# Designing a nanobody against a charged surface of a DUF192 protein

A surface crowded with both acidic and basic side chains poses an awkward chemical problem. Water already solvates these groups well, and a binder that covers them must repay the lost solvation while avoiding nearby like charges. Our site, on a DUF192 domain-containing protein from Aeromicrobium, is of this kind, and is built from loops, a strand and a stretch of helix.

Target sequence: MTRLIVDGRDVAPVEIADTARSRRRGLLGRDGIDGALWLRPCRHVHGLRMRFDLDIAHVTRSGHVIAVDVLRRNRLGSFQRGTASIIEAERGAFEQWGLVAGSHVAAEPAS

Starting nanobody: QVQLQESGGGLVQAGGSLRLSCAASGNISNLYRVGWYRQAPGKEREFVAAIDRDGDTNYADSVKGRFTISRDNAKNTVYLQMNSLKPEDTAVYYCASGGGAYWGQGTQVTVSS

Here is the predicted structure of the unmutated complex.
């Protein structure tokens, strides 16, 4: 099981979406997610046909969080210069994990 | 930190009703989203319903029209009203925060035919 690491802290499980199909599907058809979905590579996302609102984080290739935002269902996400991947979670999750702009994030196997 | 405790489970005949309660030890308004999940023997845990701080709800298709989730921040409690119960609703029901940070111990619901 892969874990989301925020500033060196293990905060949640994370699913990696690293195929074209998994990135296109995202969280469509789901009523929520335990932890996060990390889409990589990915430069933008939308909330169209989503069943819940999202927290999203724009992440550089080195794991630096450039920006965080709320993506409401049926809205388009904004573009952020420098984005290499995007982390999605249920709205409100980033606050509980301390994930903010300026954080460093990684995905690590559970030990 | 928040502790969640479910109550209100029990044995009920098909067509009957139960109301589950999820009480929080901390201030439940600090949790943006709270949901109910269930797990029957030999099956994977599945989503049932969730409510966010703004009052927006979502439901699994299998329970739409029969179950209603509600949130009472003054009583520090989330409720699941379950009507028109069916034997396939038999499971342990868990209350959980969004993002998976906090889970209750579960309450058994058994629906007899």
């Amino acid at each position: 099981m892969t874990r989301l690491i925020v500033d060196g802290r293990d905060v949640a499980p994370v699913e990696i979406a690293d195929t074209a199909r998994s990135r296109r599907r995202g969280l469509l058809g789901r009523d929520g997610i335990d932890g996060a979905l990390w889409l990589r590579p990915c430069r933008h996302v939308h909330g169209l046909r989503m069943r819940f609102d999202l927290d999203i984080a724009h992440v550089t290739r080195s794991g630096h969080v450039i920006a965080v935002d709320v993506l409401r269902r049926n809205r388009l996400g904004s573009f952020q210069r420098g984005t290499a991947s995007i982390i999605e979670a249920e709205r409100g999750a980033f606050e509980q994990w301390g994930l903010v702009a300026g954080s460093h994030v990684a995905a690590e196997p559970a030990s | 930190q928040v502790q969640l405790q479910e109550s209100g489970g029990g044995l009920v005949q098909a067509g009957g009703s139960l109301r589950l309660s999820c009480a929080a030890s901390g201030n439940i308004s600090n949790l943006y989203r709270v949901g109910w999940y269930r797990q029957a023997p030999g099956k994977e845990r599945e989503f049932v319903a969730a409510i966010d701080r703004d009052g927006d709800t979502n439901y699994a298709d299998s329970v739409k029209g029969r179950f209603t989730i509600s949130r009472d921040n003054a009583k520090n409690t989330v409720y699941l009203q379950m009507n028109s119960l069916k034997p396939e609703d038999t499971a342990v029901y868990y209350c959980a925060s969004g993002g998976g940070a906090y889970w209750g111990q579960g309450t058994q619901v058994t629906v007899s035919s």

Numbering runs sequentially along each chain and follows no antibody scheme. All structures and binding changes here are computational predictions that no measurement has confirmed.

Each variant is built on the current lead, the best design so far, and compared with it. The starting nanobody is the first lead.

## CDR1 and the target's Glu90 to Gly92

We begin with L31V/Y32H. Binder Leu31 grazes target Gln96, while binder Tyr32 lies against target Arg91 and Gly92 and hydrogen-bonds to the arginine. Scoring this pair suggests essentially unchanged binding, so the lead stays. Valine still grazes Gln96, and histidine keeps the packing without the hydrogen bond.

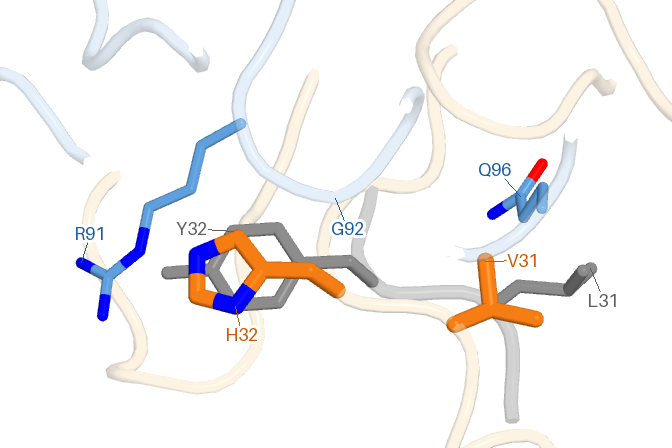
L31V/Y32H near target Arg91, Gly92 and Gln96, with old side chains in gray, new ones in orange and target residues in blue. Dashes in these pictures mark polar contacts in a single prediction; the description keeps to bonds found in a majority of the models.

R33Y replaces a binder arginine that forms a salt bridge with target Glu90, packs against Glu90 and Phe52, and hydrogen-bonds to the backbone of Asp31. The variant is predicted to show weaker binding than the current lead. It has no reliable modelled placement, plausibly because tyrosine offers the glutamate no countercharge.

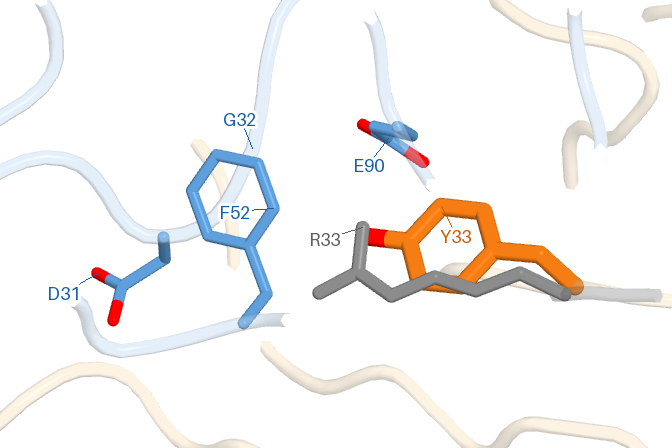
R33Y laid onto the earlier pose, beside target Asp31, Gly32, Phe52 and Glu90.

Y32F removes only the hydroxyl from the binder ring that meets target Arg91. In simulations, it binds about as favorably as the current lead and is not retained. Phenylalanine still covers Arg91 and Gly92, suggesting that the ring matters more than the hydrogen bond.

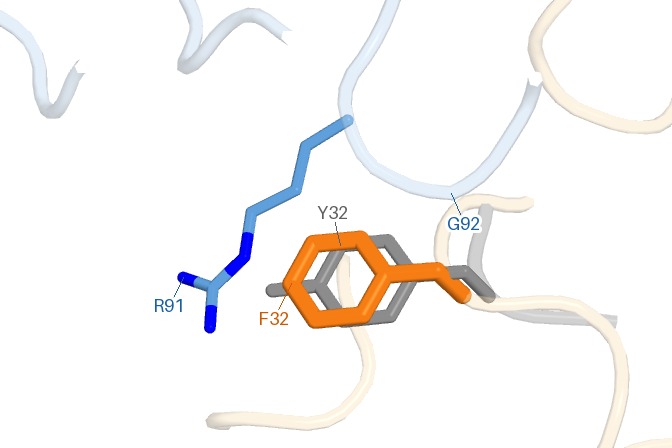
Y32F beside target Arg91 and Gly92.

## The loops facing target Asp34 and Arg73

D56S/G100M alters two loops. In CDR2, Asp56 forms a salt bridge with target Arg73; in CDR3, Gly100 only brushes target Asp34. Scoring suggests better binding, and this variant becomes the lead. Met100 rests against Asp34, while Ser56 retains little contact with Arg73. Binder Thr57 gains a backbone hydrogen bond to Arg73, binder Gly99 loses one to target Gly35, and binder Asp54 approaches the like charge of target Asp53. Added packing may help, but neither substitution can be credited separately.

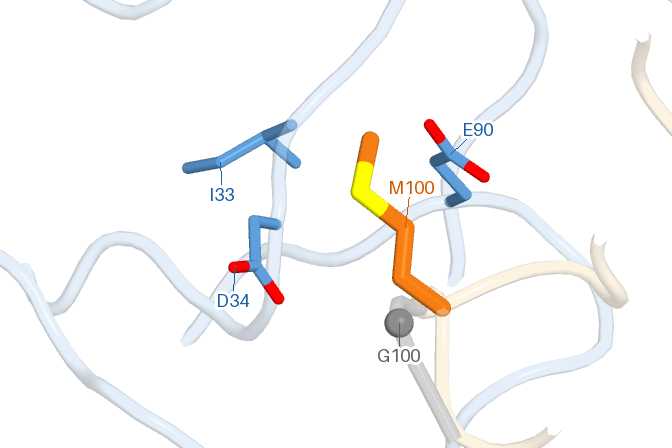
G100M beside target Ile33, Asp34 and Glu90.

A101W enlarges a CDR3 residue that has no lasting target contact. Its binding is expected to be on par with the current lead, which stays. Tryptophan settles against target Ile33 and Asp34, but CDR2 loses polar links to target Arg91, Arg73 and Asp31. The gains and losses may cancel.

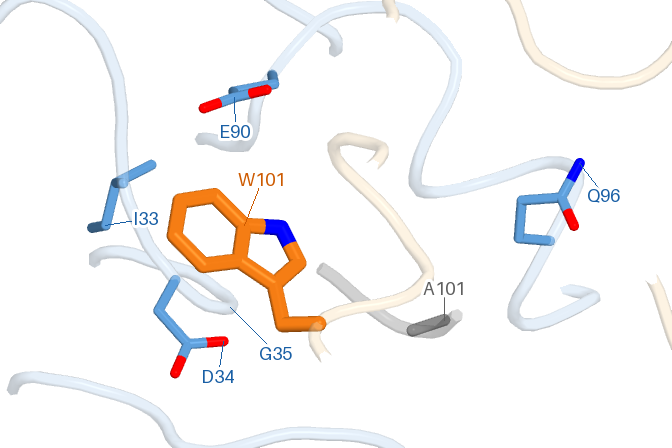
A101W among target Ile33, Asp34, Gly35, Glu90 and Gln96.

## CDR1 and CDR3 around target Glu90 and Gln96

R33F exchanges the binder arginine for a nonpolar ring. In this lead, Arg33 keeps its contacts with target Asp31, Phe52 and Glu90, and also lies near the like charge of Arg73. The simulated variant binds far less favorably and finds no dependable pose. Any relief of repulsion seems to be outweighed by losing the salt bridge and hydrogen bond.

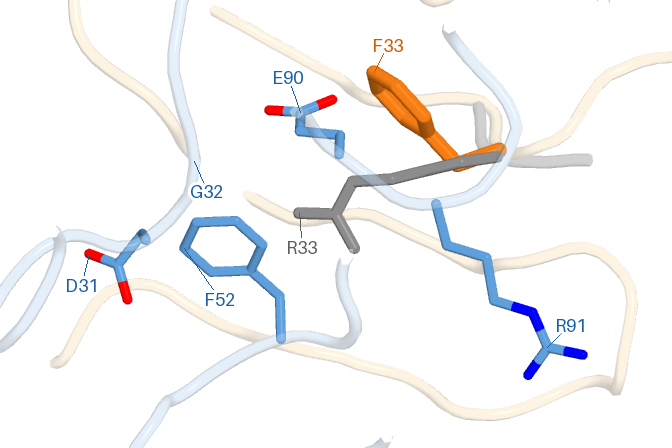
R33F laid onto the earlier pose, near target Asp31, Phe52, Glu90 and Arg91.

L31S puts a small polar group in place of the binder leucine that grazes target Gln96. Scoring suggests much poorer binding, and the placement becomes uncertain. So light a contact does not explain this. Since valine is tolerated in L31V/Y32H, a nonpolar side chain here may support the shape of CDR1.

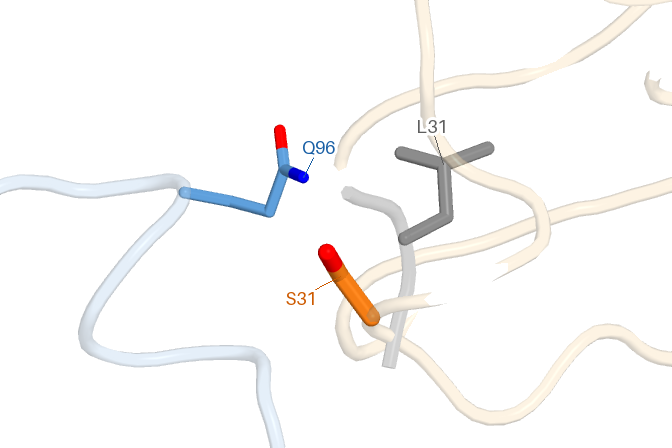
L31S near target Gln96.

Y102W enlarges a CDR3 ring that only skims target Gln96. The variant is predicted to match the current lead in binding, and is not adopted. Tryptophan finds no stable partner. Binder Gly99 gains a backbone hydrogen bond to target Trp97, but contacts with target Gly92, Arg91 and Arg73 are lost elsewhere, perhaps offsetting it.

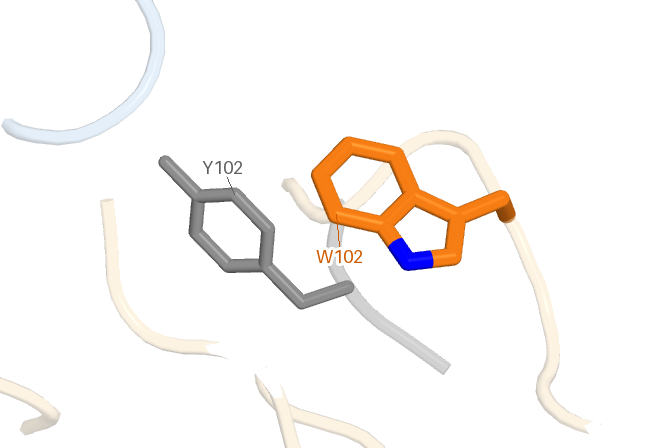
Y102W with the old binder laid onto the new pose and no target residue close enough to draw.

S97T adds a methyl group to a binder residue with no persistent target contact. In simulations, it binds about as favorably as the current lead, which remains in place. Threonine likewise stays unengaged, so the methyl probably has little to act on.

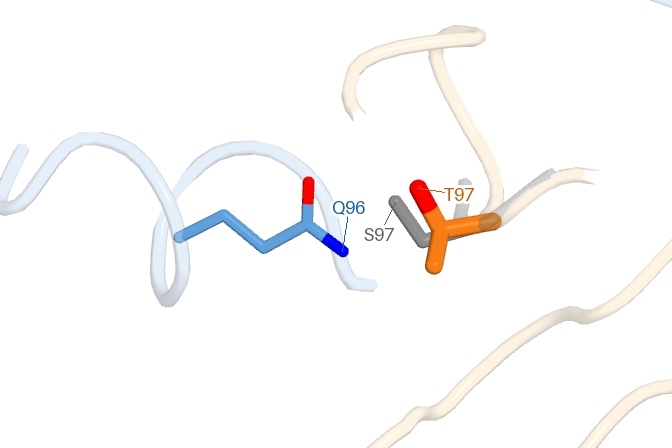
S97T with target Gln96.

## Charged positions in the three loops

D52T removes a CDR2 carboxylate that pairs with target Arg73 but also sits near target Asp53. Scoring suggests far poorer binding, with no trustworthy pose. The salt bridge appears to be worth more than the neighboring repulsion costs, although the aspartate might also shape the loop.

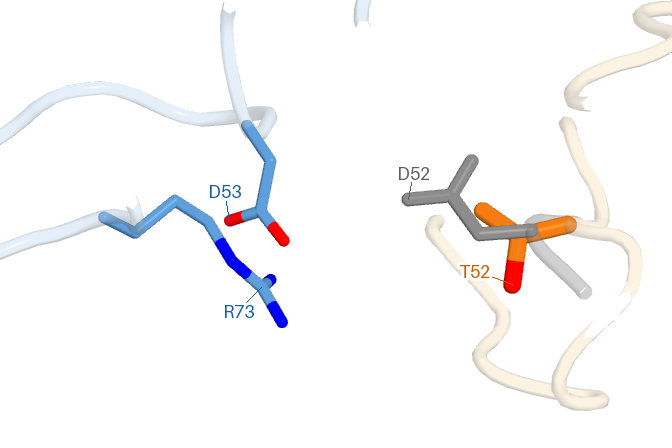
D52T beside target Asp53 and Arg73.

R33L/D54E changes both the binder's partner for target Glu90 and its Asp54, which here pairs with target Arg72 and Arg91 while lying close to Asp53. The variant is expected to bind much more weakly than the current lead, and it cannot be placed with confidence. Losing Arg33 is a likely cause, given the earlier substitutions there, but the effect of the longer acid is not isolated.

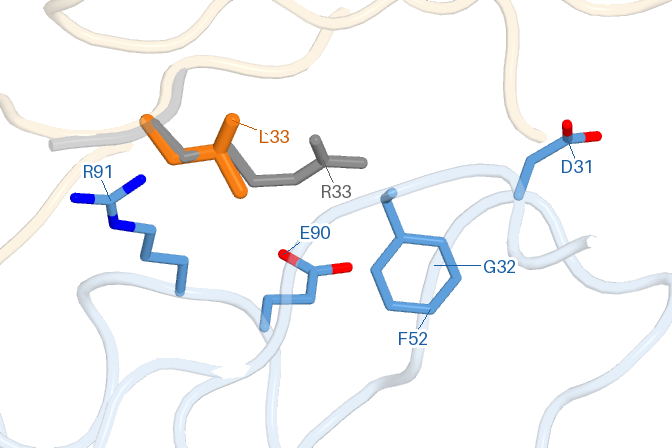
R33L laid onto the earlier pose, near target Asp31, Phe52, Glu90 and Arg91.

M100K gives a positive charge to the binder position resting against target Asp34. In simulations, it binds about as favorably as the current lead, so methionine stays. Lysine keeps the packing, hydrogen-bonds to the backbone of target Ile33 and forms a salt bridge with Glu90, while binder Asp54 loses its bridge to target Arg91. That loss, together with the cost of desolvating lysine, may absorb the gain.

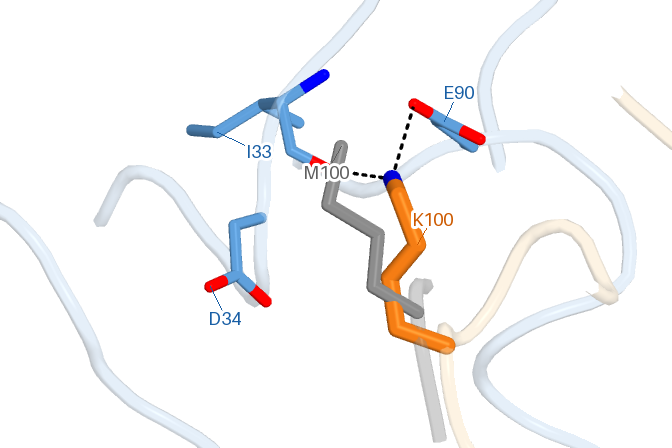
M100K beside target Ile33, Asp34 and Glu90.

## The surface around target Glu90 and the adjoining helix

G98A adds a methyl group to a CDR3 glycine in faint contact with target Glu90 and Gln96. Scoring suggests much better binding, and the variant becomes the lead. Ala98 nestles against target Glu90 and Ala93, and binder Gly99 gains a backbone hydrogen bond to target Trp97. The methyl probably fills a small gap and may stiffen the loop. This seems to outweigh the contacts lost by binder Tyr32 with Gly92, Asp54 with Arg91, and Met100 with Asp34.

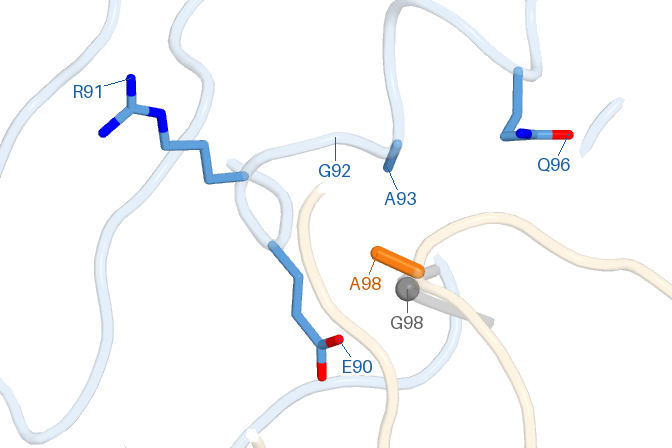
G98A among target Glu90, Arg91, Gly92, Ala93 and Gln96.

R33G deletes the binder side chain that holds target Asp31, Phe52 and Glu90. Predicted binding is far weaker than for the current lead. The nanobody adopts a different pose, in which Gly33 merely brushes target Gln96. Since removing the side chain is harmful too, crowding alone is unlikely to explain the results at this position; arginine appears to anchor the orientation.

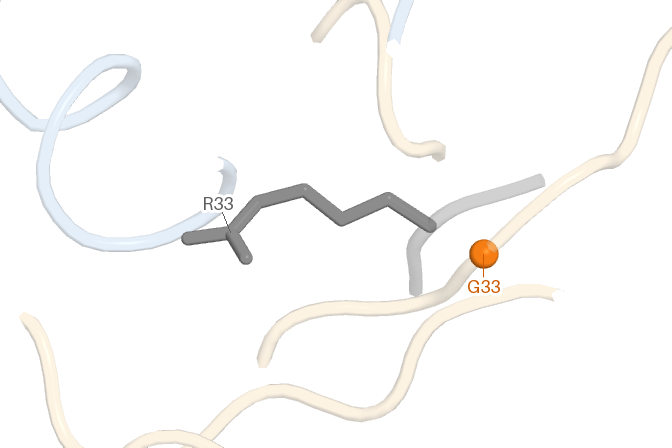
R33G with the old binder laid onto the new pose and no target residue close enough to draw.

G99M adds a long side chain where the binder backbone hydrogen-bonds to target Trp97. In simulations, the variant binds far less favorably than the current lead and has no well-defined pose. There may be no room beside the helix, or the loop may need backbone angles that suit only glycine.

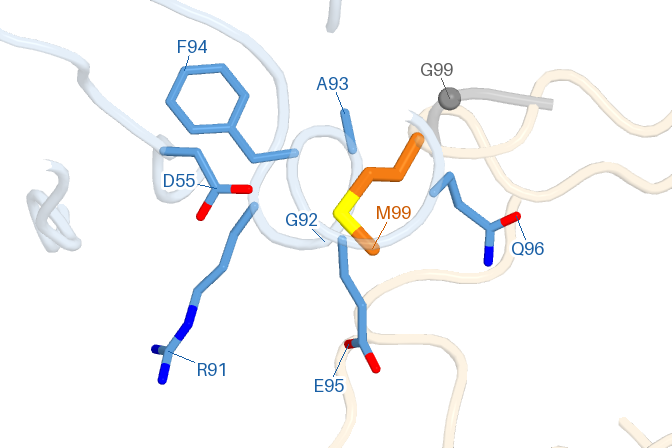
G99M laid onto the earlier pose, near target Asp55 and the stretch from Arg91 to Gln96.

A101K lengthens the binder alanine that still has no regular target partner. Scoring suggests better binding, and this variant takes over as lead. Lys101 lies along target Asp34 and forms a salt bridge with Glu90, while binder Met100 now meets target Gln96. Lysine probably suits this acidic patch better than tryptophan because it supplies charge as well as packing. Unlike M100K, it also leaves the methionine available, although both earlier comparisons predate Ala98.

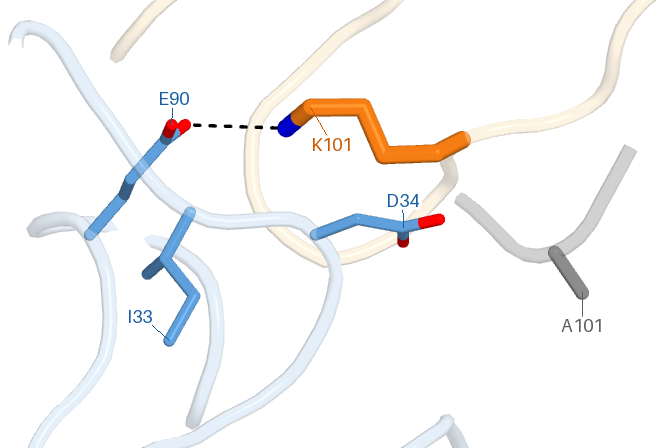
A101K with the old binder laid onto the new pose, beside target Ile33, Asp34 and Glu90.

## CDR2 and the flanks of the site

Y32F/Y59W removes the hydroxyl from the binder ring on target Arg91 and Gly92, and enlarges binder Tyr59, which lightly touches target Asp31. The variant is expected to show weaker binding than the current lead. Phe32 keeps the packing without the hydrogen bond, Trp59 remains peripheral, and binder Asp54 regains its bridge to Arg91. These contacts do not clearly explain the decline. The earlier neutral prediction for Y32F casts suspicion on Y59W, but the lead has changed since then.

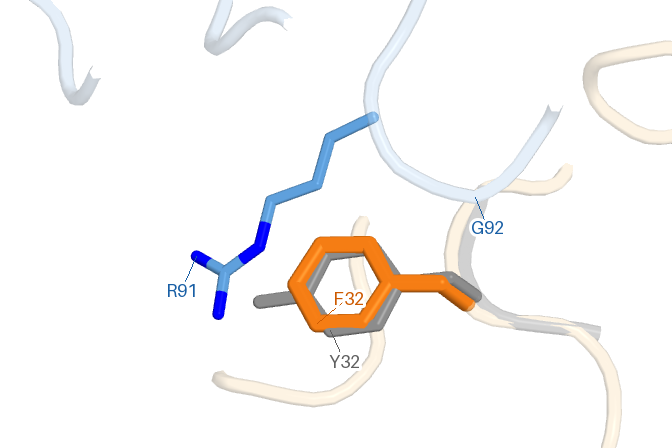
Y32F beside target Arg91 and Gly92.

D54R/Y59H reverses the binder charge near target Asp53 and replaces the tyrosine at the edge of target Asp31. The simulated variant binds far less favorably than the current lead, and its placement is unreliable. Arginine might complement Asp53, but target Arg72 and Arg91 are also nearby and could repel it. The histidine's share is unknown.

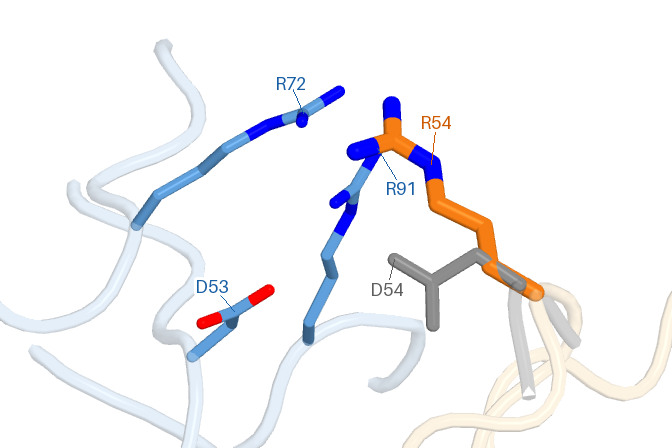
D54R laid onto the earlier pose, near target Asp53, Arg72 and Arg91.

N58Y/Y59D replaces binder Asn58, which hydrogen-bonds to the backbone of target Asp31, along with the tyrosine that grazes the same residue. Scoring suggests much poorer binding. Tyr58 leans on target Arg73 instead, and Asp59 makes no consistent contact. Binder Asp52 and Thr57 both lose their links to Arg73, while Asp54 moves away from target Asp53. Disruption of this polar network is a likely cause, though it cannot be assigned to either substitution.

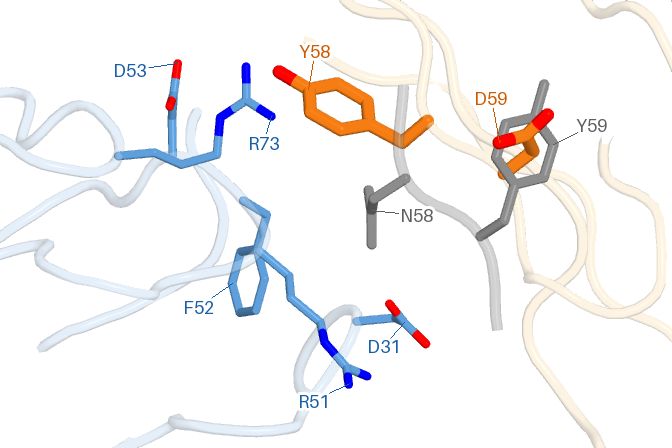
N58Y/Y59D near target Asp31, Arg51, Phe52, Asp53 and Arg73.

## The assembled interface

The best design overall carries D56S/G98A/G100M/A101K. It is predicted to bind far better than the starting nanobody, and its interface is modelled with confidence.

Final sequence: QVQLQESGGGLVQAGGSLRLSCAASGNISNLYRVGWYRQAPGKEREFVAAIDRDGSTNYADSVKGRFTISRDNAKNTVYLQMNSLKPEDTAVYYCASAGMKYWGQGTQVTVSS

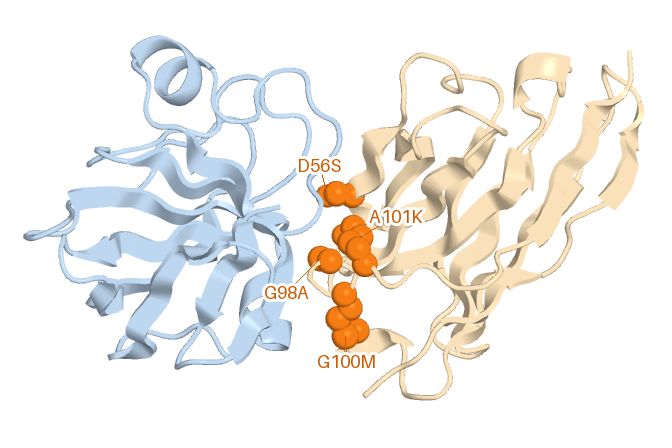
The whole final complex, with the target in pale blue, the binder in pale orange and side chains that differ from the start as orange spheres.

The predictions favor positive charge around target Glu90. Binder Arg33 pairs with it while also engaging target Phe52 and the Asp31 backbone, and Lys101 reaches it past target Asp34. Beside the helix, they favor small residues: Ala98 fits against target Glu90, Gly92 and Ala93, and Gly99 offers its backbone to Trp97. Binder Met100 adds contact with target Gln96.

On the other flank, the favored arrangement has binder Asp52 and the Thr57 backbone holding target Arg73, with binder Asn58 and framework Phe47 meeting target Asp31. Position 32 appears to want a ring over target Arg91 and Gly92, and position 31 a nonpolar side chain.

The predictions argue against replacing binder Arg33 with an aromatic or tiny residue, neutralizing Asp52, putting serine at 31 or adding bulk at 99. Changes at 54, 58 and 59 also warrant caution, though they appear only in combinations. Extra aromatic bulk at 101 or 102 brings no predicted benefit. What the models favor is a close fit and well-placed charge that leave the existing polar anchors intact.